Student: How does a binder hold on to a site that mixes a glycine-rich loop, small nonpolar patches and charges of both signs? The target is a bacterial N-acetyltransferase: MYSVKKSTKNNEQSDNGNVQLTKGKSMSYTLIHNKKASQYEYHIDGSIAYITYDEQNGNMHLTHTIVPEVLAGKGLAKTLLEAVLEEIKKDNKKAVAQCSYIVKYLEKNPTANHYFA

The starting design is an 84-residue minibinder: SPEAEERERLEDWIDSTGEYIVHMIEQLRRDLGPGASAGILDMLERMLREAETKSLEEQVRIHRAIARELRRLKREHERRARAQ

Predicted starting complex, target first:
Amino acid sequence: MYSVKKSTKNNEQSDNGNVQLTKGKSMSYTLIHNKKASQYEYHIDGSIAYITYDEQNGNMHLTHTIVPEVLAGKGLAKTLLEAVLEEIKKDNKKAVAQCSYIVKYLEKNPTANHYFA
Amino acid sequence: SPEAEERERLEDWIDSTGEYIVHMIEQLRRDLGPGASAGILDMLERMLREAETKSLEEQVRIHRAIARELRRLKREHERRARAQ
């Protein structure tokens, strides 16, 4: 049984130690902050798209961006990242890009640099 | 321009699925251990790297093919685990 590093029990409970933050844009996704797993999540049709982090010295080091292939083609990686960056900003913290997707995102979207340390 | 927007959508799709493919290969290496499947995973990883030199449309096709094979391998592993 392959498992994503994400706990599957959180997928089927709306409030099992996770913090719901904001809805996604037009697709009405709810951003879930899974503090136990150190990641932010969208739960979509039984699958989880997520961004992992390590918090260091008040900065959120974003380490992996994982969108299952069955969810690809909907812009979910970008939508999720942008929601995460906004939540980090609301918490008065800065992000650090430590995964290849986010590094490429920042190269393509330099105005997003203000979210990053 | 519509052409630039389409290019951006394809690049985003490719970047996202590429990271997912790497993640899945790493998970399967841990779950399967060394053995016959390691050769298949090495081949898929090489296909992913070689795809970087192809047109965007070809990269999408290659990424889809890799993802299909990874799902097949995952299902086969799960079937064997249940039979044990």
């Amino acid at each position: 049984m392959y498992s994503v590093k994400k706990s599957t029990k959180n997928n089927e409970q709306s409030d099992n130690g996770n913090v719901q933050l904001t809805k996604g844009k037009s697709m009405s996704y709810t951003l879930i902050h899974n503090k136990k797993a150190s990641q932010y999540e969208y739960h979509i049709d039984g699958s989880i798209a997520y961004i992992t982090y390590d918090e260091q010295n008040g900065n959120m080091h974003l380490t992996h961006t994982i969108v299952p292939e069955v969810l690809a083609g909907k812009g979910l990686a970008k939508t999720l990242l942008e929601a995460v960056l906004e939540e980090i900003k609301k918490d008065n913290k800065k992000a650090v890009a430590q995964c290849s997707y986010i590094v490429k995102y920042l190269e393509k979207n330099p105005t997003a640099n203000h979210y990053f340390a | 321009s519509p052409e630039a927007e389409e290019r951006e959508r394809l690049e985003d799709w490719i970047d996202s699925t590429g990271e997912y493919i790497v993640h899945m290969i790493e998970q399967l290496r841990r779950d399967l251990g060394p053995g016959a499947s390691a050769g298949i995973l090495d081949m898929l990883e090489r296909m992913l790297r070689e795809a970087e030199t192809k047109s965007l449309e070809e990269q999408v096709r290659i990424h889809r093919a890799i993802a299909r094979e990874l799902r097949r391998l995952k299902r086969e592993h799960e079937r064997r685990a249940r039979a044990q």

Tutor: It must repay the cost of stripping water from polar groups while fitting the surface. All structures and outcomes here come from computed predictions, not from measured affinities.

Student: In the binder, Asp12 hydrogen-bonds to and rests against target Tyr101, while Leu56 has no steady contact. Would aspartate 12 to asparagine with leucine 56 to proline disrupt binding?

Tutor: Yes, predicted binding is severely disrupted, and no reliable pose emerges. Proline may break helix 3, though this design cannot separate the two substitutions.

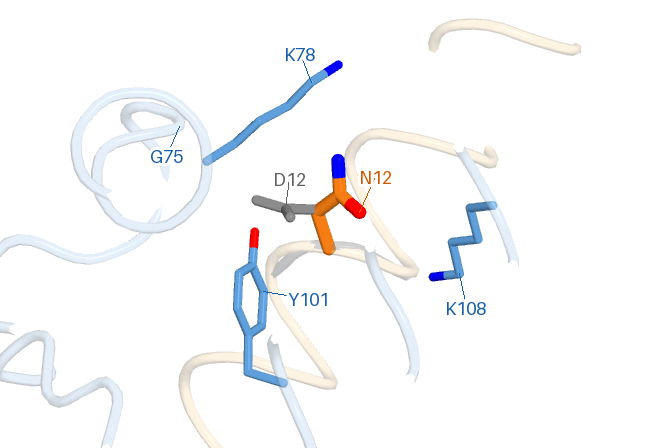
Aspartate 12 to asparagine, overlaid on the parent's pose, with the old side chain gray, the new one orange and target residues, including Gly75 and Tyr101, blue. Each close-up shows one of several predicted models, with close polar atoms joined by dashes; the text goes by what most predictions agree on, which may be fewer bonds.

Student: Binder Trp13 touches target Ala72; Glu19 touches target Cys99 and hydrogen-bonds to Ser100 and the Thr65 and Tyr101 backbones. Would tryptophan 13 to phenylalanine with glutamate 19 to tyrosine hurt the grip?

Tutor: Yes, it should weaken binding. The pose is uncertain, but a bulky ring at 19 may fit poorly where glutamate sat.

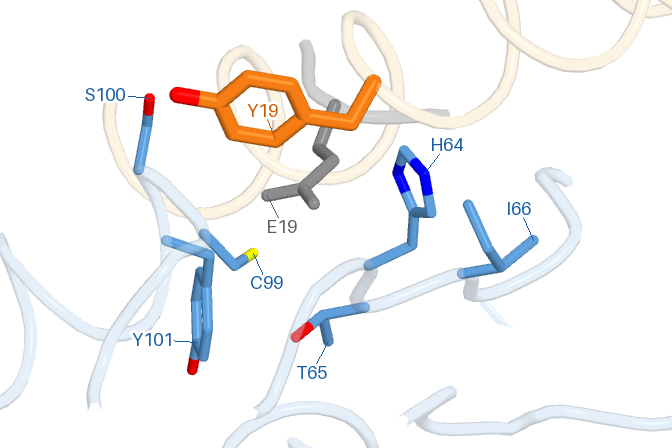
Glutamate 19 to tyrosine, near target Thr65, Ser100 and Tyr101.

Student: Claim: glutamate 19 to valine, with aspartate 31 to threonine away from the interface, improves on the parent. Agree or disagree?

Tutor: Disagree; it is predicted to bind far worse, with no dependable placement. Valine is short, branched and a poor helix former, which may matter, but either substitution could contribute.

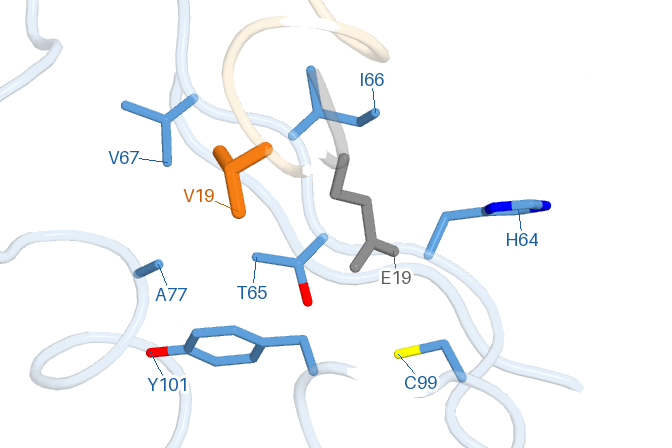
Glutamate 19 to valine, near target Thr65, Cys99 and Tyr101.

Student: Binder Tyr20 lies against target Val67, Pro68 and Glu69. Predict the effect of tyrosine 20 to histidine on complex formation.

Tutor: It is predicted to be disfavoured. With no trustworthy pose, I can only infer that histidine gives up tyrosine's packing without supplying a replacement.

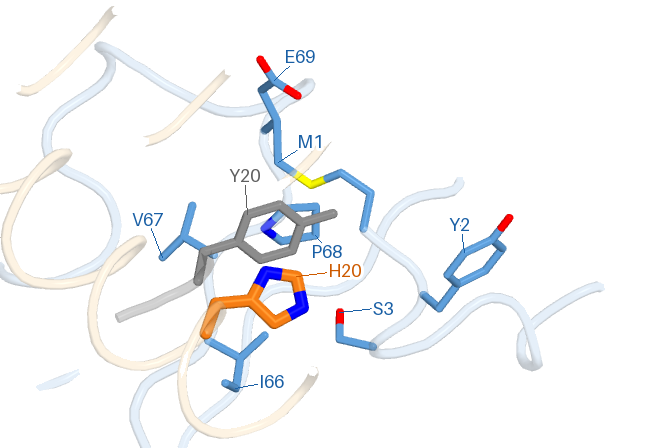
Tyrosine 20 to histidine, beside target Val67, Pro68 and Glu69.

Student: Where does tyrosine 20 to histidine stand when joined by glutamate 78 to glycine, at a position without steady target contact?

Tutor: Behind the parent in predicted binding, again without a settled pose. The histidine alone could account for that.

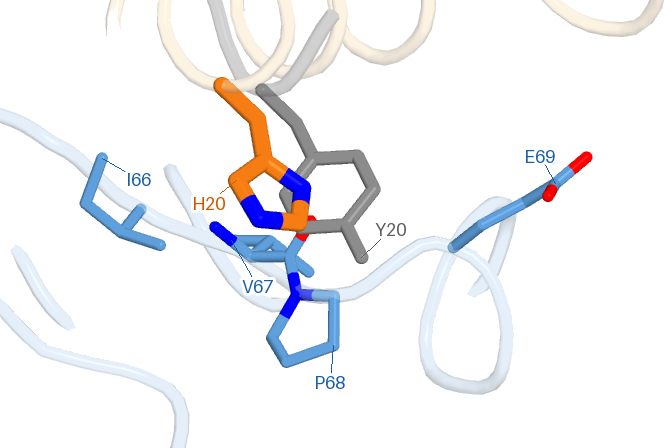
Tyrosine 20 to histidine, with target Ile66 through Glu69.

Student: Binder Trp13 touches target Ala72, and binder Ala67, on helix 3, touches target Glu69. What's the verdict on tryptophan 13 to tyrosine with alanine 67 to leucine?

Tutor: Favourable: stronger predicted binding, so this becomes the parent. Tyr13 meets target Ala72 and Gly73, and Leu67 rests on target Glu69, perhaps covering more surface than alanine. Neither earns sole credit.

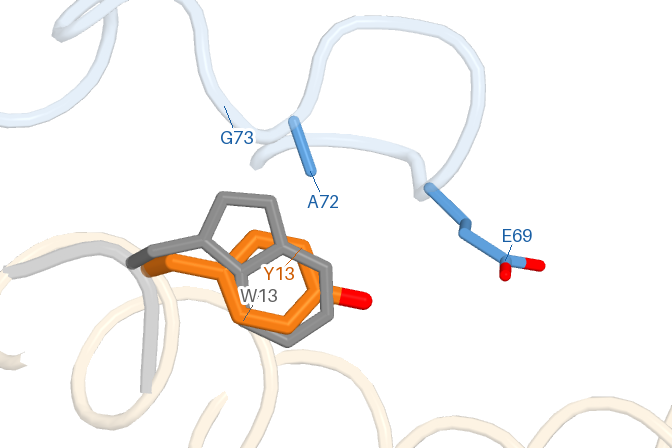
Tryptophan 13 to tyrosine, near target Glu69, Ala72 and Gly73.

Student: Binder Glu19 now touches target Thr65 and Cys99 and hydrogen-bonds to Ser100. Would glutamate 19 to glutamine disrupt binding?

Tutor: No, modelled binding looks undisturbed, and the parent stays. Gln19 keeps that hydrogen bond and leans on target Tyr101. Binder Asp12 gains bonds to the target's loop backbone while salt bridges to target Lys108 vanish, possibly an even trade.

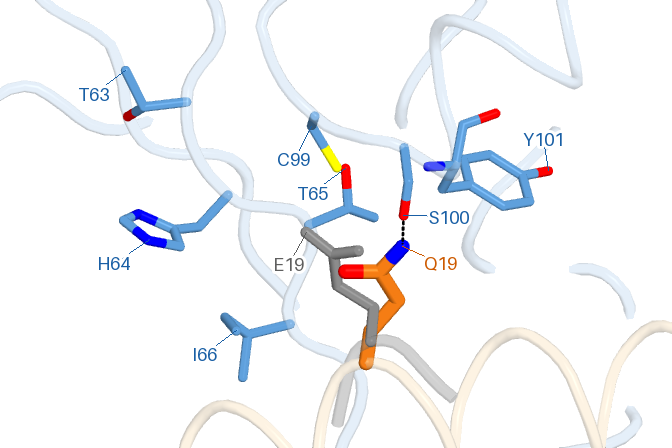
Glutamate 19 to glutamine, among target Thr65, Cys99, Ser100 and Tyr101.

Student: Binder Ser16 sits against target Tyr101. Would serine 16 to glutamate hurt the grip?

Tutor: No, it is predicted to improve it greatly, and it is carried forward. Glu16 contacts target Val67 and Ala77 and hydrogen-bonds to the backbone of Gly73, Leu76 and Ala77. Where a loop enters a helix, free backbone NH groups can cradle an anion, and glutamate probably reaches such a nest.

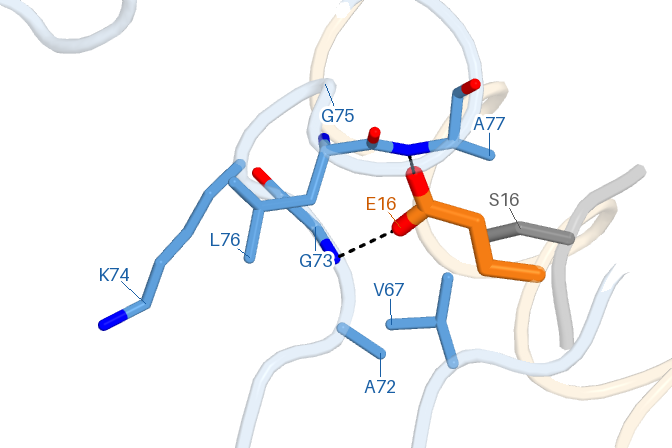
Serine 16 to glutamate, with target Val67 and Ala72 through Ala77.

Student: In this parent, Glu19 hydrogen-bonds to target Ser100 and the backbone of Tyr101, which it also lies against. Claim: glutamate 19 to glutamine now makes a better binder.

Tutor: Agree, it is predicted to bind better and becomes the parent. Gln19 retains the Ser100 bond and Tyr101 packing, so no added contact explains the gain. Perhaps shedding a charge helps once Glu16 sits one helical turn away.

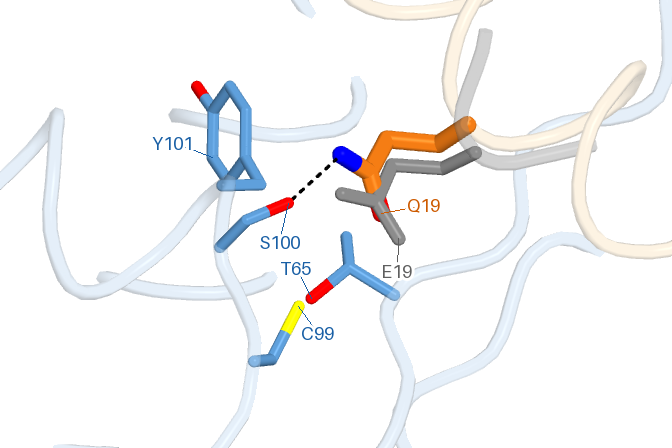
Glutamate 19 to glutamine, beside target Ser100 and Tyr101.

Student: Lys54, in a binder loop, makes no lasting target contact. Predict the outcome of lysine 54 to tyrosine.

Tutor: Complex formation is predicted to be unaffected, presumably because tyrosine also stays off the target. Lysine remains.

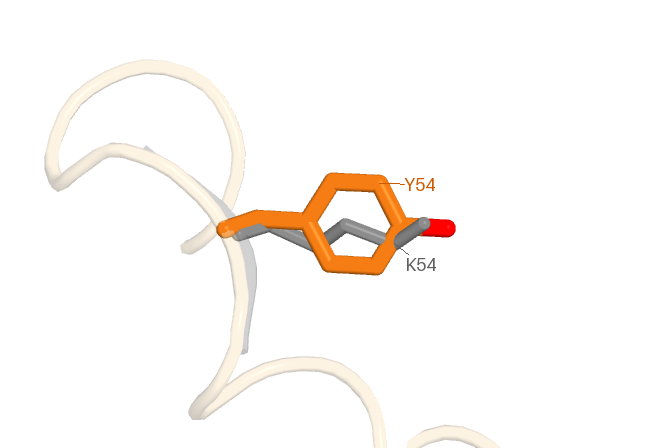
Lysine 54 to tyrosine, with no target residue close enough to draw.

Student: Binder Tyr13 hydrogen-bonds to target Glu69 and covers Ala72 and Gly73. Where does tyrosine 13 to tryptophan stand?

Tutor: Level with the parent in the predictions, so tyrosine stays. Tryptophan covers the same residues without the hydrogen bond, suggesting that ring packing is what counts, and that the earlier paired gain may owe more to Leu67.

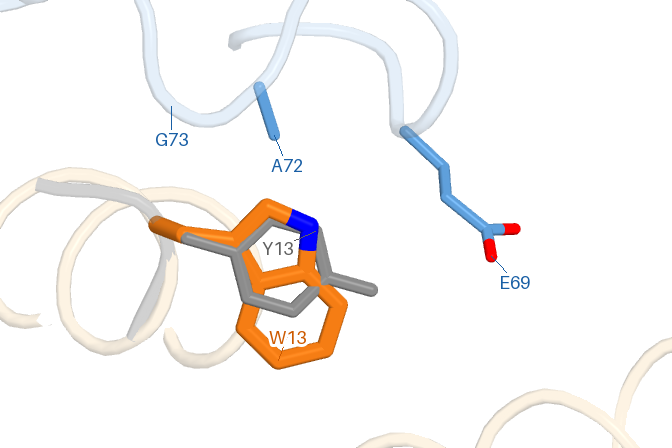
Tyrosine 13 to tryptophan, near target Glu69, Ala72 and Gly73.

Student: Binder Asp12 touches target Gly73 and Gly75, bonding to the latter's backbone, and binder Glu16 fills the nest. What's the verdict on aspartate 12 to glutamine with glutamate 16 to serine?

Tutor: Unfavourable: much weaker predicted binding, and no reliable pose. Serine is probably too short for the nest, though Gln12 may add to the loss.

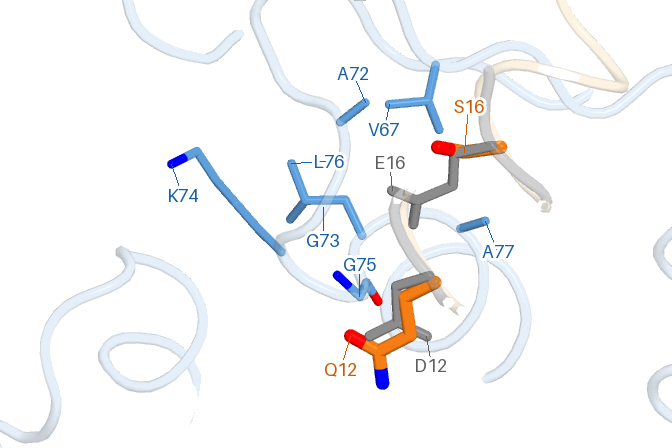
Glutamate 16 to serine and aspartate 12 to glutamine, overlaid on the parent's pose near target Ala72 through Ala77.

Student: Binder Asp15 forms salt bridges with target Lys104 and Lys108, Gln19 bonds to target Ser100, and both touch target Tyr101. Would aspartate 15 to methionine with glutamine 19 to leucine disrupt binding?

Tutor: No, computed binding is about the same, and the parent stays. Both new side chains meet Tyr101, Leu19 adds target Thr65, and binder Glu16 gains loop contacts. These may offset the lost polar interactions.

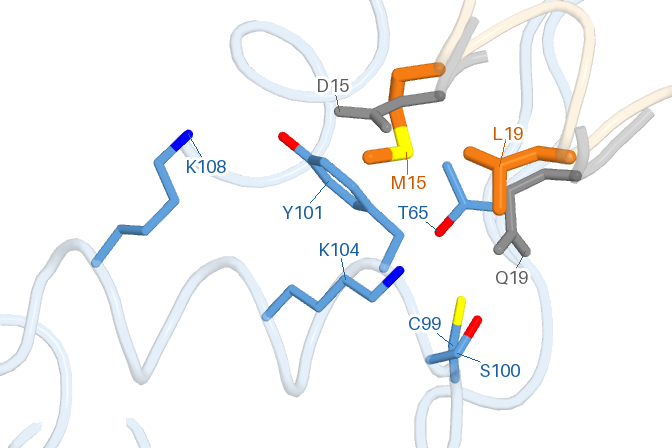
Glutamine 19 to leucine and aspartate 15 to methionine, near target Thr65, Tyr101, Lys104 and Lys108.

Student: Would tyrosine 13 to asparagine with aspartate 15 to glutamate hurt the grip? That changes the ring on the target's loop and the partner of its two lysines.

Tutor: Yes, binding is expected to weaken sharply. Asn13 only grazes target Ala72 and Gly73, while Glu15 keeps target Tyr101 and Lys104 but loses Lys108. Since the methionine design manages without either salt bridge, the missing ring is the likelier cause.

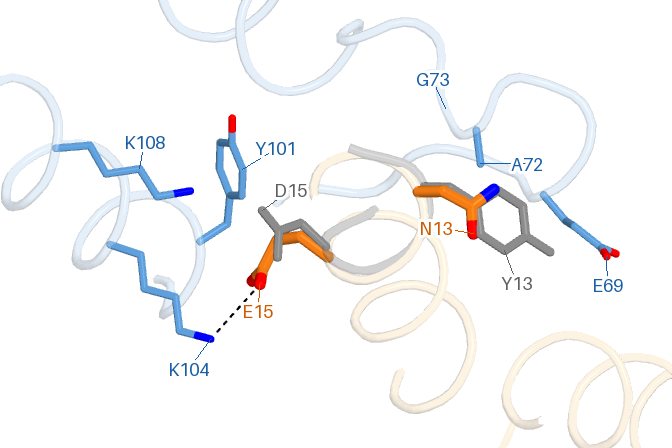
Aspartate 15 to glutamate and tyrosine 13 to asparagine, near target Ala72, Gly73, Tyr101 and Lys104.

Student: Binder His23 rests on Ile66 in a target strand. Claim: histidine 23 to isoleucine beats the parent.

Tutor: Disagree; predicted binding is far worse. Ile23 touches both target His64 and Ile66, so the contacts do not explain the loss.

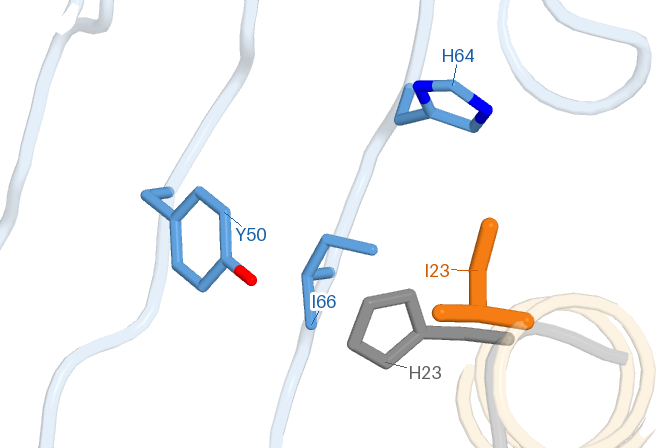
Histidine 23 to isoleucine, near target Tyr50, His64 and Ile66.

Student: Binder Glu26 has no steady partner, and Leu67 touches target Glu69. Predict the outcome of glutamate 26 to isoleucine with leucine 67 to lysine.

Tutor: Complex formation is predicted to be strongly disfavoured. Lys67 adds a salt bridge to Glu69, but binder Tyr20 loses touch with that residue, and Ile26 finds no partner. An exposed ion pair may not repay its desolvation, though either substitution could be responsible.

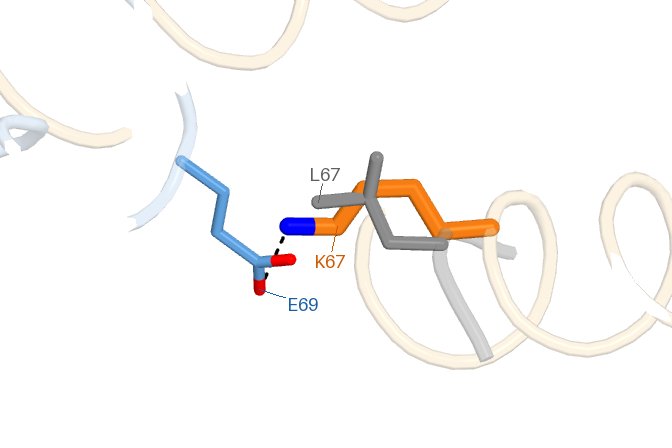
Leucine 67 to lysine, beside target Glu69.

Student: Binder Tyr20 now lies on target Ile66, Pro68 and Glu69, while binder Val22 has no stable contact. Where does tyrosine 20 to glutamate with valine 22 to glutamine stand?

Tutor: Ahead of the parent in predicted binding, and both are kept. Glu20 touches target Pro68 and hydrogen-bonds to the backbone of Glu69, a residue that binder Tyr13 and Thr17 now press against. That bond may supply what histidine could not, although Gln22, still off the target, could help by favouring the helix.

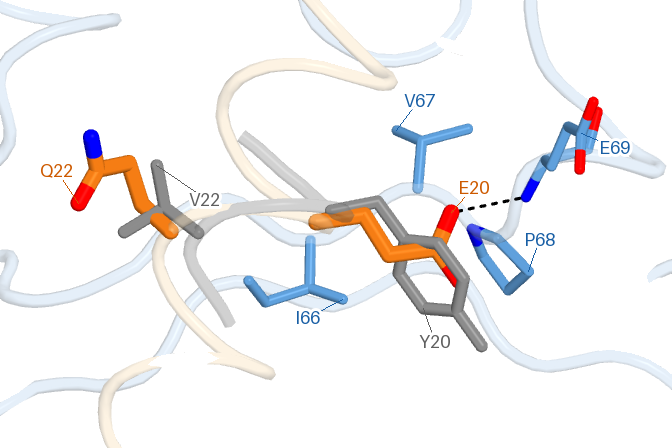
Tyrosine 20 to glutamate and valine 22 to glutamine, with target Ile66 through Glu69.

Student: Binder Asp12 bonds to the backbone of target Gly75, and Glu26 now hydrogen-bonds to target His64. What's the verdict on aspartate 12 to asparagine with glutamate 26 to aspartate?

Tutor: Indifferent: no real predicted change, so the parent stays. Asn12 still touches target Gly73 and Gly75, but both hydrogen bonds go, suggesting they add little. This also points to proline as the trouble in the earlier Asn12 design, although the parents differ.

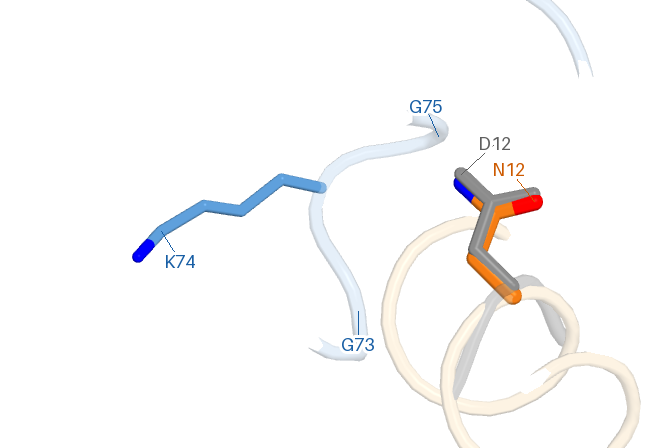
Aspartate 12 to asparagine, beside target Gly73, Lys74 and Gly75.

Student: Which design is best overall?

Tutor: The one carrying Tyr13, Glu16, Gln19, Glu20, Gln22 and Leu67, predicted to bind far better than the start: SPEAEERERLEDYIDETGQEIQHMIEQLRRDLGPGASAGILDMLERMLREAETKSLEEQVRIHRAILRELRRLKREHERRARAQ

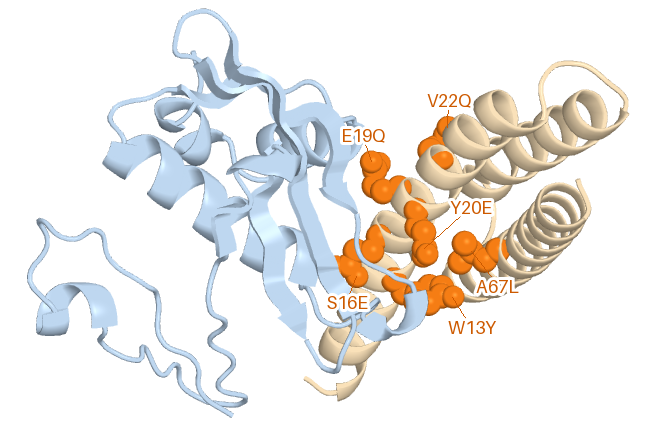
The final complex, with the target pale blue, the binder pale orange and side chains that differ from the start as orange spheres.

Student: What does this target want from a binder?

Tutor: The predictions favour an interface carried by helix 1, above all a glutamate at 16 reaching the backbone of target Gly73, Leu76 and Ala77. Around it, they favour a large aromatic at 13 over target Ala72, neutral glutamine at 19 beside target Ser100 and Tyr101, and histidine at 23 against target Ile66. Glutamate at 20 and leucine at 67 appear to suit the area around target Glu69, though each arrives with another substitution. Binder positions 12 and 15 look more tolerant.

The predictions disfavour serine at 16, histidine at 20 and isoleucine at 23. Paired substitutions also caution against a small polar residue at 13, valine or tyrosine at 19, lysine at 67 and proline within helix 3.